# Side-chain recognition between a nanobody and a Lon protease domain

The target is the proteolytic domain of peroxisomal Lon protease homolog 2 from *Aspergillus niger*.

Target sequence: HGRPGVVTGLVAYSTGGQGSILFIEVADMPGNGRVQLTGKLGDVLKESVEVALTWVKAHAFELGLTADPTEDIMKNRSLHVHCPSGAIPKDGPSAGLAHTMGLISLFTGKAVPPSVAMTGEVSLRGKVMPVGGIKEKLIGALRAGVKTVLLPHHNRKDVKDVPQEVSEGLEIVYVTHIWEAIRQVWPD

Starting nanobody binder, numbered sequentially along the chain: QVKLEESGGGLVQAGRSLRLSCAASEHLSGFLTMGWFRQAPGKERESVAVIMIDLNIKSYADSVKGRFTISRDNAKKTLYLQMNSLKPEDTAVYYCAALLDLEDEEWSWGQGTQVTVSS

Predicted structure:
């Protein structure tokens, strides 16, 4: 079962040509807008979390999280993002989509299904940008029992080189914007 | 081109209720977010209530929390605003608006319906 604020990301490691899933956990607590990162990968992913939070704060009104477009949704809460220990990822900000979806999941109370994994870098405008390590990420996803993978649209060309049994074992969905990921994860 | 048509406004005594309706030309599931806005004479338009359609997440302006309820009927392609315990300061033209997605961030607006609350 999924929990709000828990998202399955994908990582390709800088050593060994391997990949795996990465559980990203986001929790909130009373506070005044501080963000803590823990886990060995937390320092590597700090900027990705900051971009994701900036985007969610900037669009909180459009996302229905507040009826006041001038409200800072962090004014009465602080966040803790836990990024588990592991080898250093070879493409640092590729968890941006996962962080953004984790924050939306937390703030809305709607869980991302654990069978869905995702990767992608996110711009400040919410565009889902291409990332590296697609082959390693998809192999890792299949081995971990993932059913659906959200990939950046512009990584479509990189799936051609993935073994057929891997690409046939996953439902691959291409997205160009965070809104498309929202609709795919939470249809209706 | 999305069309939105508000109805249900009128003159009402303070403390009473009104329900506004917004009929959409499109299925509501096609929008990311819909909302109600209002503009009193001489003031800037302000948001009153918003709903993120896919997740049914609702948010309200502080001035209306506990008194107003946003809701929808997908089969009728209609968004509602139930306004209870109305106050004279709720007097405004009320607008329905819908946001298709976040790429263009462009809202579609209705023509508005007048709500007047007499003391």
């Amino acid at each position: 079962h999924g929990r709000p604020g828990v998202v399955t990301g994908l990582v390709a490691y800088s050593t060994g040509g391997q990949g795996s899933i990465l559980f990203i956990e986001v929790a909130d607590m009373p506070g005044n807008g501080r963000v803590q990162l823990t886990g060995k990968l937390g320092d590597v992913l700090k900027e990705s979390v900051e971009v994701a939070l900036t985007w969610v704060k900037a669009h909180a009104f459009e996302l229905g999280l507040t009826a006041d477009p001038t409200e800072d949704i962090m004014k009465n809460r602080s966040l803790h993002v836990h990024c588990p220990s592991g080898a250093i990822p070879k493409d640092g900000p590729s968890a941006g989509l996962a962080h953004t979806m984790g924050l939306i999941s937390l703030f809305t109370g709607k869980a991302v299904p654990p069978s869905v994994a995702m990767t992608g870098e996110v711009s400040l405008r919410g565009k889902v940008m291409p990332v590296g390590g697609i082959k390693e990420k998809l192999i890792g996803a299949l081995r971990a029992g993932v059913k659906t993978v959200l990939l950046p649209h512009h990584n479509r060309k990189d799936v051609k080189d993935v073994p057929q049994e891997v690409s046939e074992g996953l439902e691959i969905v291409y997205v160009t914007h965070i809104w498309e990921a929202i609709r795919q994860v939470w249809p209706d | 081109q999305v069309k939105l048509e508000e109805s249900g406004g009128g003159l009402v005594q303070a403390g009473r209720s009104l329900r506004l309706s917004c009929a959409a030309s499109e299925h509501l599931s096609g929008f990311l977010t819909m909302g109600w806005f209002r503009q009193a004479p001489g003031k800037e338009r302000e948001s009153v209530a918003v709903i993120m359609i896919d997740l049914n997440i609702k948010s309200y302006a502080d001035s209306v929390k506990g008194r107003f309820t946003i809701s929808r009927d997908n089969a009728k392609k209609t968004l509602y605003l139930q306004m209870n315990s109305l106050k004279p300061e709720d007097t405004a033209v009320y607008y329905c608006a819908a946001l298709l997605d976040l790429e263009d961030e462009e809202w579609s607006w209705g023509q508005g319906t007048q709500v007047t609350v007499s003391s």

All structures and binding outcomes here are computed, and none has been tested by experiment.

## Trial 1: I57→T

Given I57→T, the binder is predicted to bind better than the starting design. In CDR2, isoleucine rests against target T108. Threonine keeps that contact, reaches target G64 and hydrogen-bonds to the backbone of target L63. Several contacts shift elsewhere, but the hydroxyl's pairing with exposed backbone plausibly explains the gain. This variant becomes the current lead.

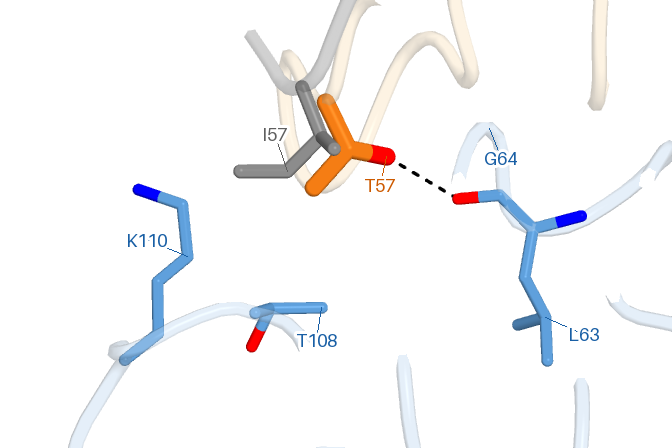
I57→T near target L63, G64, T108 and K110, with the old side chain gray, the new one orange and target residues blue. In every panel, a dashed line is a polar contact in that particular model; the description keeps to bonds found in a majority of the models.

## Trial 2: L32→I

L32→I reads as a predicted gain for binding. Both side chains lie against target W179 from CDR1, so the contacts do not explain the difference, though the shifted branch may fit the indole ring better. The current lead now carries T57 and I32.

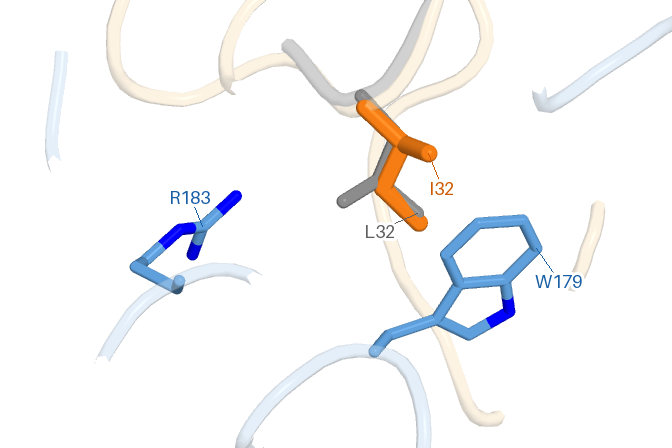
L32→I beside target W179 and R183.

## Trial 3: V50→F

With V50→F, the binder is expected to bind far less readily. The CDR2 valine sits against target F61 and A67, whereas the phenylalanine variant cannot be placed reliably on the target. A ring probably needs more room than this spot offers. V50 stays.

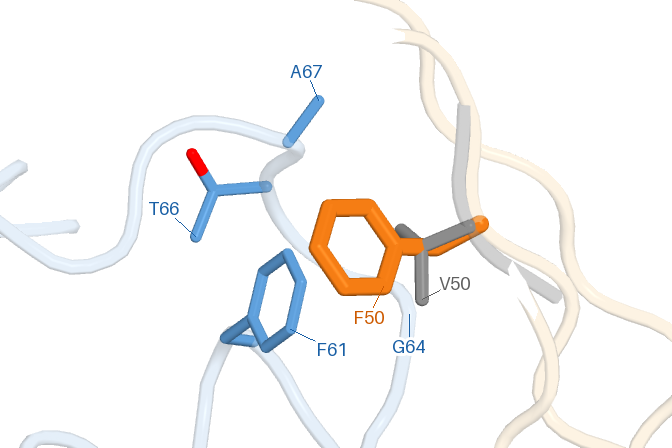
V50→F laid onto the earlier design's pose, with target F61, G64, T66 and A67.

## Trial 4: T33→S

Following T33→S, the complex shows essentially unchanged predicted binding. Either CDR1 residue touches target E62 and hydrogen-bonds to its backbone, so threonine's methyl group appears dispensable. The current lead keeps T33.

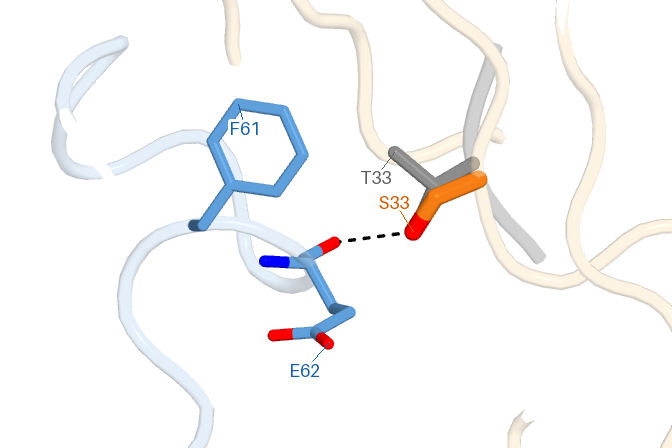
T33→S beside target F61 and E62.

## Trial 5: T33→I

Relative to the current lead, T33→I is predicted to be highly detrimental to binding. Isoleucine lacks the hydroxyl that bonds to the backbone of target E62, and no dependable binding arrangement emerges. Lost polarity or added bulk could be responsible, and the change is dropped.

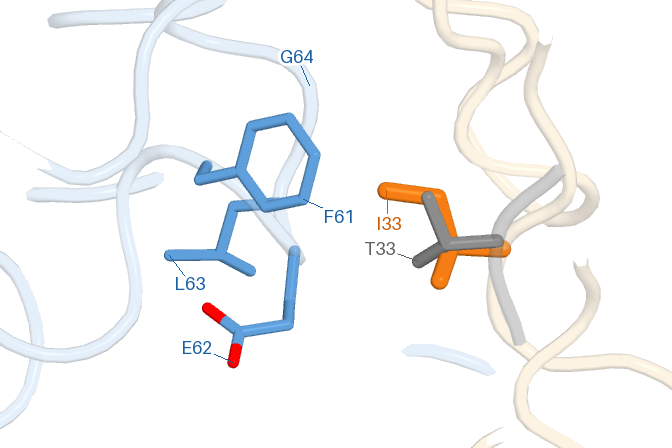
T33→I with target F61, E62, L63 and G64.

## Trial 6: V50→T

For V50→T, the prediction is strongly unfavorable. Threonine still meets target F61 but loses A67. Binder S47 and S59 also lose hydrogen bonds to the backbone of target A67 and L65, respectively. Since threonine is about the size of valine, polarity is the likely problem. Together with the phenylalanine result, this suggests that position 50 needs to be both small and nonpolar, and valine remains.

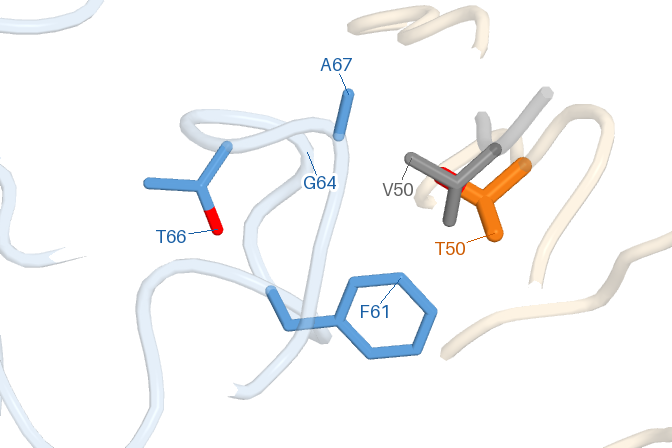
V50→T with target F61, G64, T66 and A67.

## Trial 7: S59→Q

If the binder takes S59→Q, it is expected to bind much worse. This CDR2 serine hydrogen-bonds to the backbone of target G64, L65 and T66. Glutamine lies along the same loop but keeps only the bond to L65, and binder V50 loses touch with target A67. The longer side chain seems to overshoot a site suited to a short hydroxyl. S59 is retained.

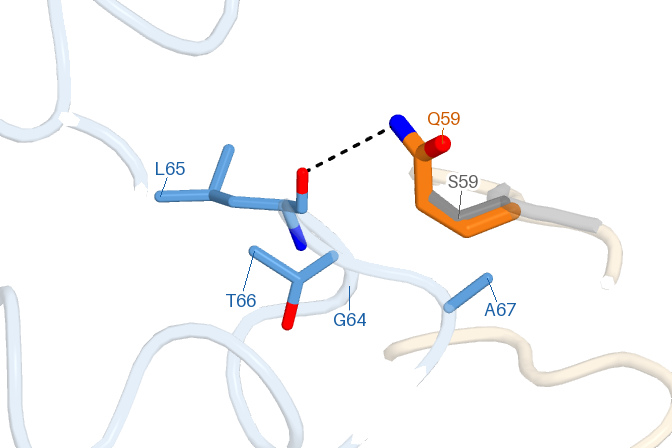
S59→Q with target G64, L65, T66 and A67.

## Trial 8: M52→F

M52→F amounts to a predicted loss for binding. From CDR2, methionine reaches target E62, L63, W179 and I182, and phenylalanine keeps all but E62. Nearby, binder D54 loses packing against target R183, while binder L55 gains target T108 but loses I182 and its backbone bond to K110. The rigid ring may be displacing its neighbors, and it is not adopted.

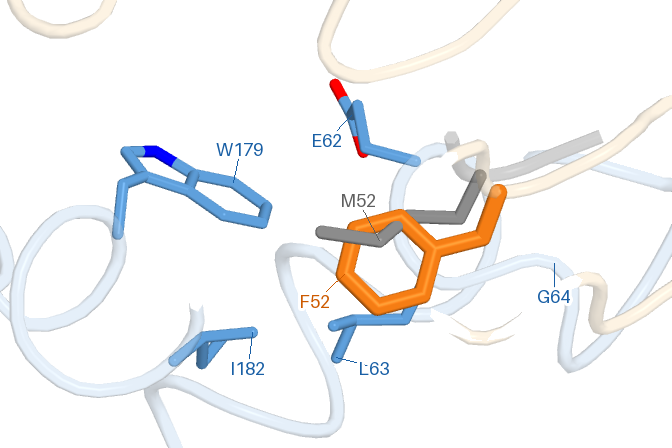
M52→F among target E62, L63, G64, W179 and I182.

## Trial 9: T33→V

Carrying T33→V, the binder is modeled to engage the target far less readily. Its position on the target becomes uncertain, as it does with isoleucine. Valine nearly matches threonine in shape but cannot bond to the backbone of target E62. With serine tolerated, the evidence points to the hydroxyl as the important feature. T33 stays.

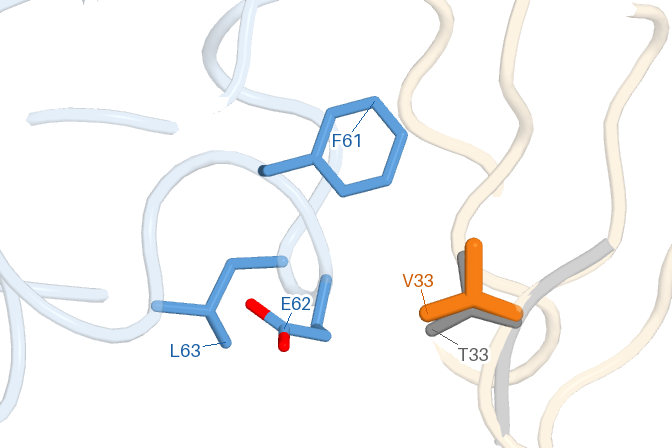
T33→V with target F61, E62 and L63.

## Trial 10: I32→Y

After I32→Y, the complex shows sharply impaired predicted binding. Tyrosine keeps the contact with target W179 and adds R183, so the contacts alone do not account for the decline. The position may suit a compact aliphatic group better than a large aromatic one. The current lead keeps I32.

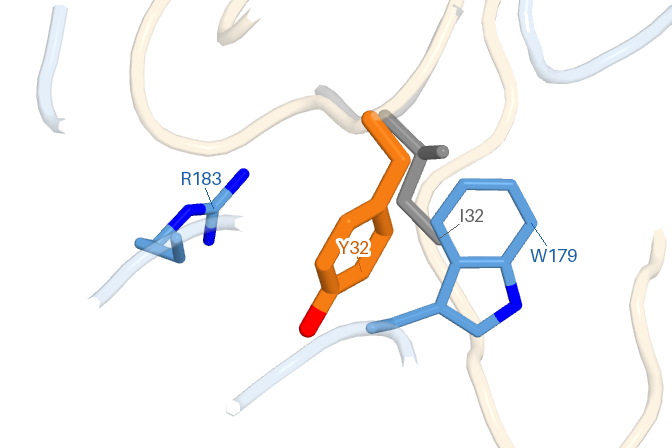
I32→Y beside target W179 and R183.

## Trial 11: L55→I

Against the current lead, L55→I is computed to be detrimental to binding. The CDR2 leucine nestles against target K110, I182 and W186, and its backbone hydrogen-bonds to K110. Isoleucine keeps the packing and adds target T108, but loses the bond. Branching next to the main chain may alter how the loop sits. L55 remains.

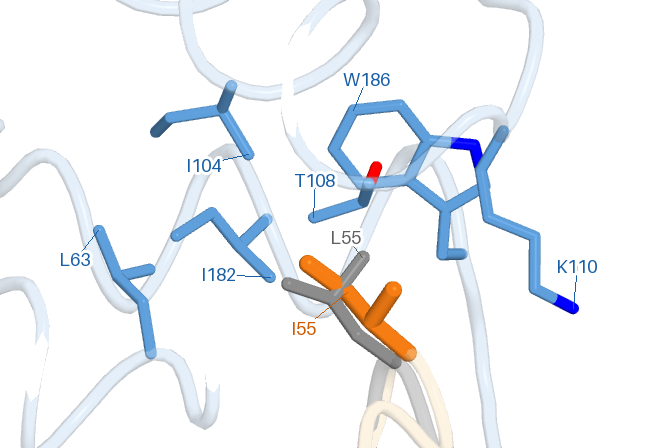
L55→I among target L63, I104, T108, K110, I182 and W186.

## Trial 12: S29→V

For S29→V, the forecast is no appreciable effect. In the current lead, this CDR1 serine only grazes target R183. The valine variant bonds to R183 through its backbone and touches target D188, with no evident benefit. A main-chain bond requires no particular side chain, which may help explain the tolerance. S29 is kept.

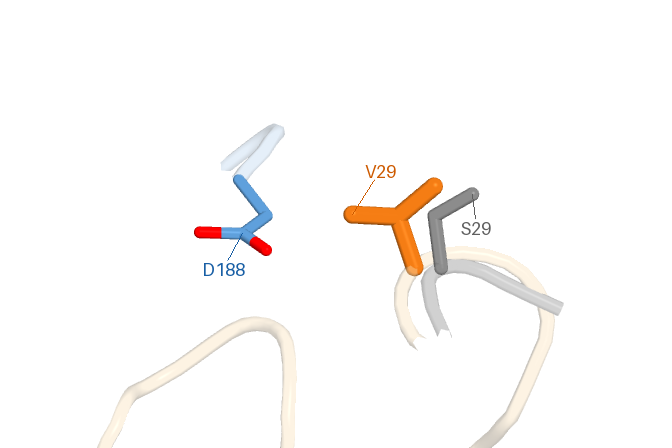
S29→V beside target D188.

## Trial 13: M52→N

Given M52→N, the binder is predicted to bind better. Asparagine gives up methionine's contacts with target W179 and I182, stays against L63 and forms a hydrogen bond to the backbone of E62. Binder L55 gains target I104 while losing its backbone bond to K110, and binder L102 gains target E180.

Set beside phenylalanine, this suggests that a small backbone-binding group serves position 52 better than hydrophobic bulk. It also shows that the K110 bond is not indispensable. N52 joins I32 and T57 in the current lead.

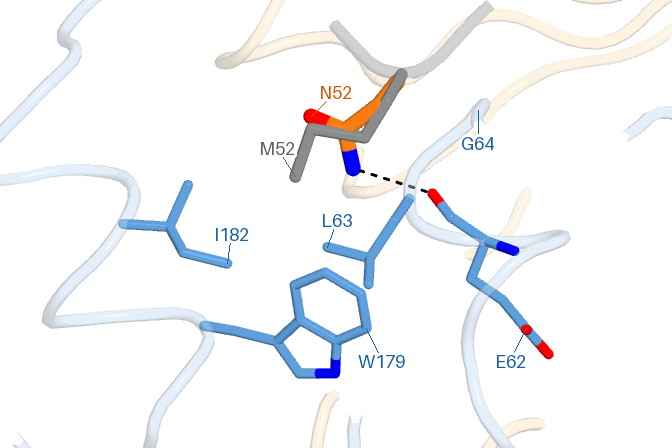
M52→N among target E62, L63, G64, W179 and I182.

## Trial 14: G30→D

G30→D looks neutral for predicted binding. Like glycine, aspartate at this CDR1 position merely brushes target R183, forming no salt bridge despite the opposite charge. Binder N74 loses its hydrogen bond to target D188 without apparent cost. The current lead keeps G30.

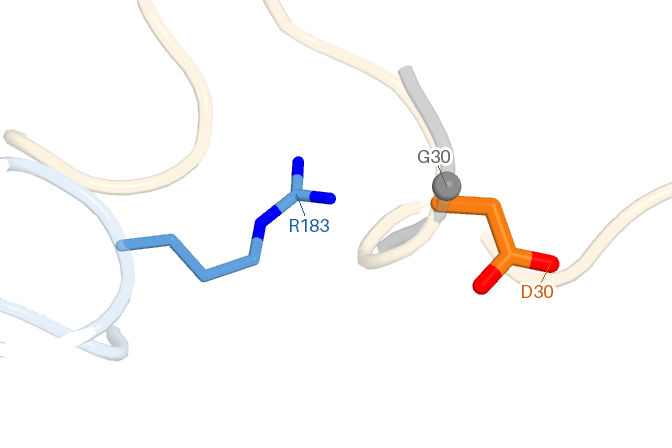
G30→D near target R183.

## Trial 15: F31→R

With F31→R, the binder is expected to bind less readily. The backbone of this CDR1 phenylalanine hydrogen-bonds to target R183. Arginine leaves only a marginal contact there, and binder L102 loses target E180. The phenyl ring may help shape the loop, or the new positive charge may be unwelcome near R183. F31 stays.

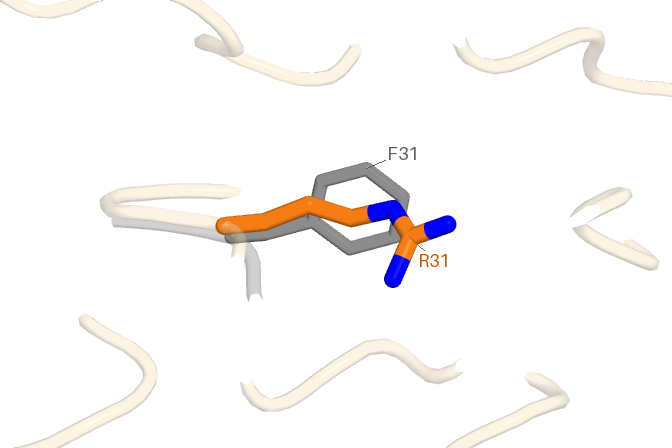
F31→R, with no target residue close enough to be drawn.

## Trial 16: L55→E

Following L55→E, the complex shows severely impaired predicted binding. Leucine now occupies a largely nonpolar patch formed by target I104, T108, K110, I182 and W186, and the glutamate variant finds no trustworthy placement. Burying a carboxylate there is probably too costly, even with a lysine nearby. The change is not kept.

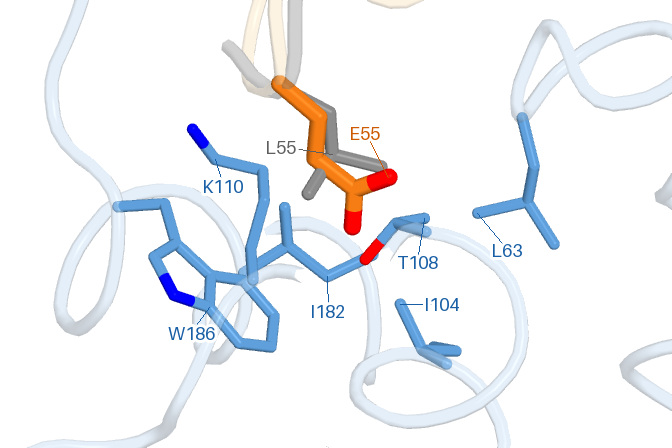
L55→E laid onto the earlier design's pose, with target L63, I104, T108, K110, I182 and W186.

## The resulting design

The best design overall carries L32→I + M52→N + I57→T. It is predicted to bind far better than the starting nanobody, and its interface is modeled with confidence.

Final sequence: QVKLEESGGGLVQAGRSLRLSCAASEHLSGFITMGWFRQAPGKERESVAVINIDLNTKSYADSVKGRFTISRDNAKKTLYLQMNSLKPEDTAVYYCAALLDLEDEEWSWGQGTQVTVSS

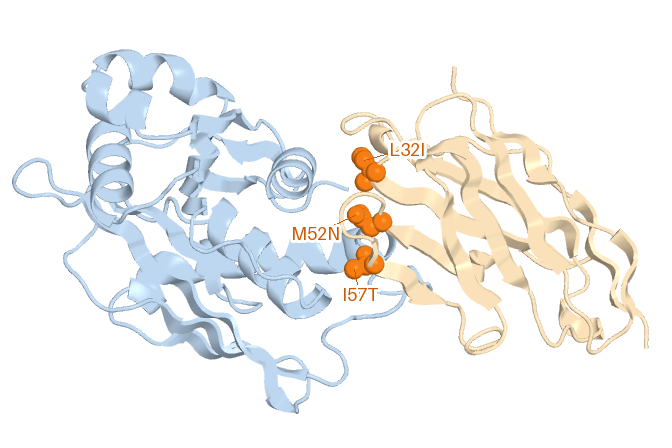
The whole final complex, with the target pale blue, the binder pale orange and side chains that differ from the start as orange spheres.

## What this target wants from a binder

The predictions favor short polar side chains along the exposed backbone of target residues 62 to 66. Binder T33 and N52 bond to target E62, binder T57 to target L63, and binder S59 to target G64 through T66. Position 33 appears to need a hydroxyl, from either threonine or serine.

Around these bonds, the models favor closely fitted nonpolar groups: binder V50 against target F61 and A67, binder I32 against target W179, and binder L55 in the patch around target I182 and W186. Binder F31 is also worth keeping, while positions 29 and 30 tolerate the changes tried. Binder F37, S47 and W107 surround target F61, and binder D54 and R72 form salt bridges with target R183 and D188, respectively, though no trial varies these residues.

The predictions argue against aromatic bulk at binder positions 32, 50 and 52, a nonpolar residue at 33, a polar one at 50, a longer one at 59 and arginine at 31. At 55, they disfavor both a negative charge and isoleucine's shifted branch. Matching size and hydrogen-bonding ability to each site appears to matter more than adding contacts.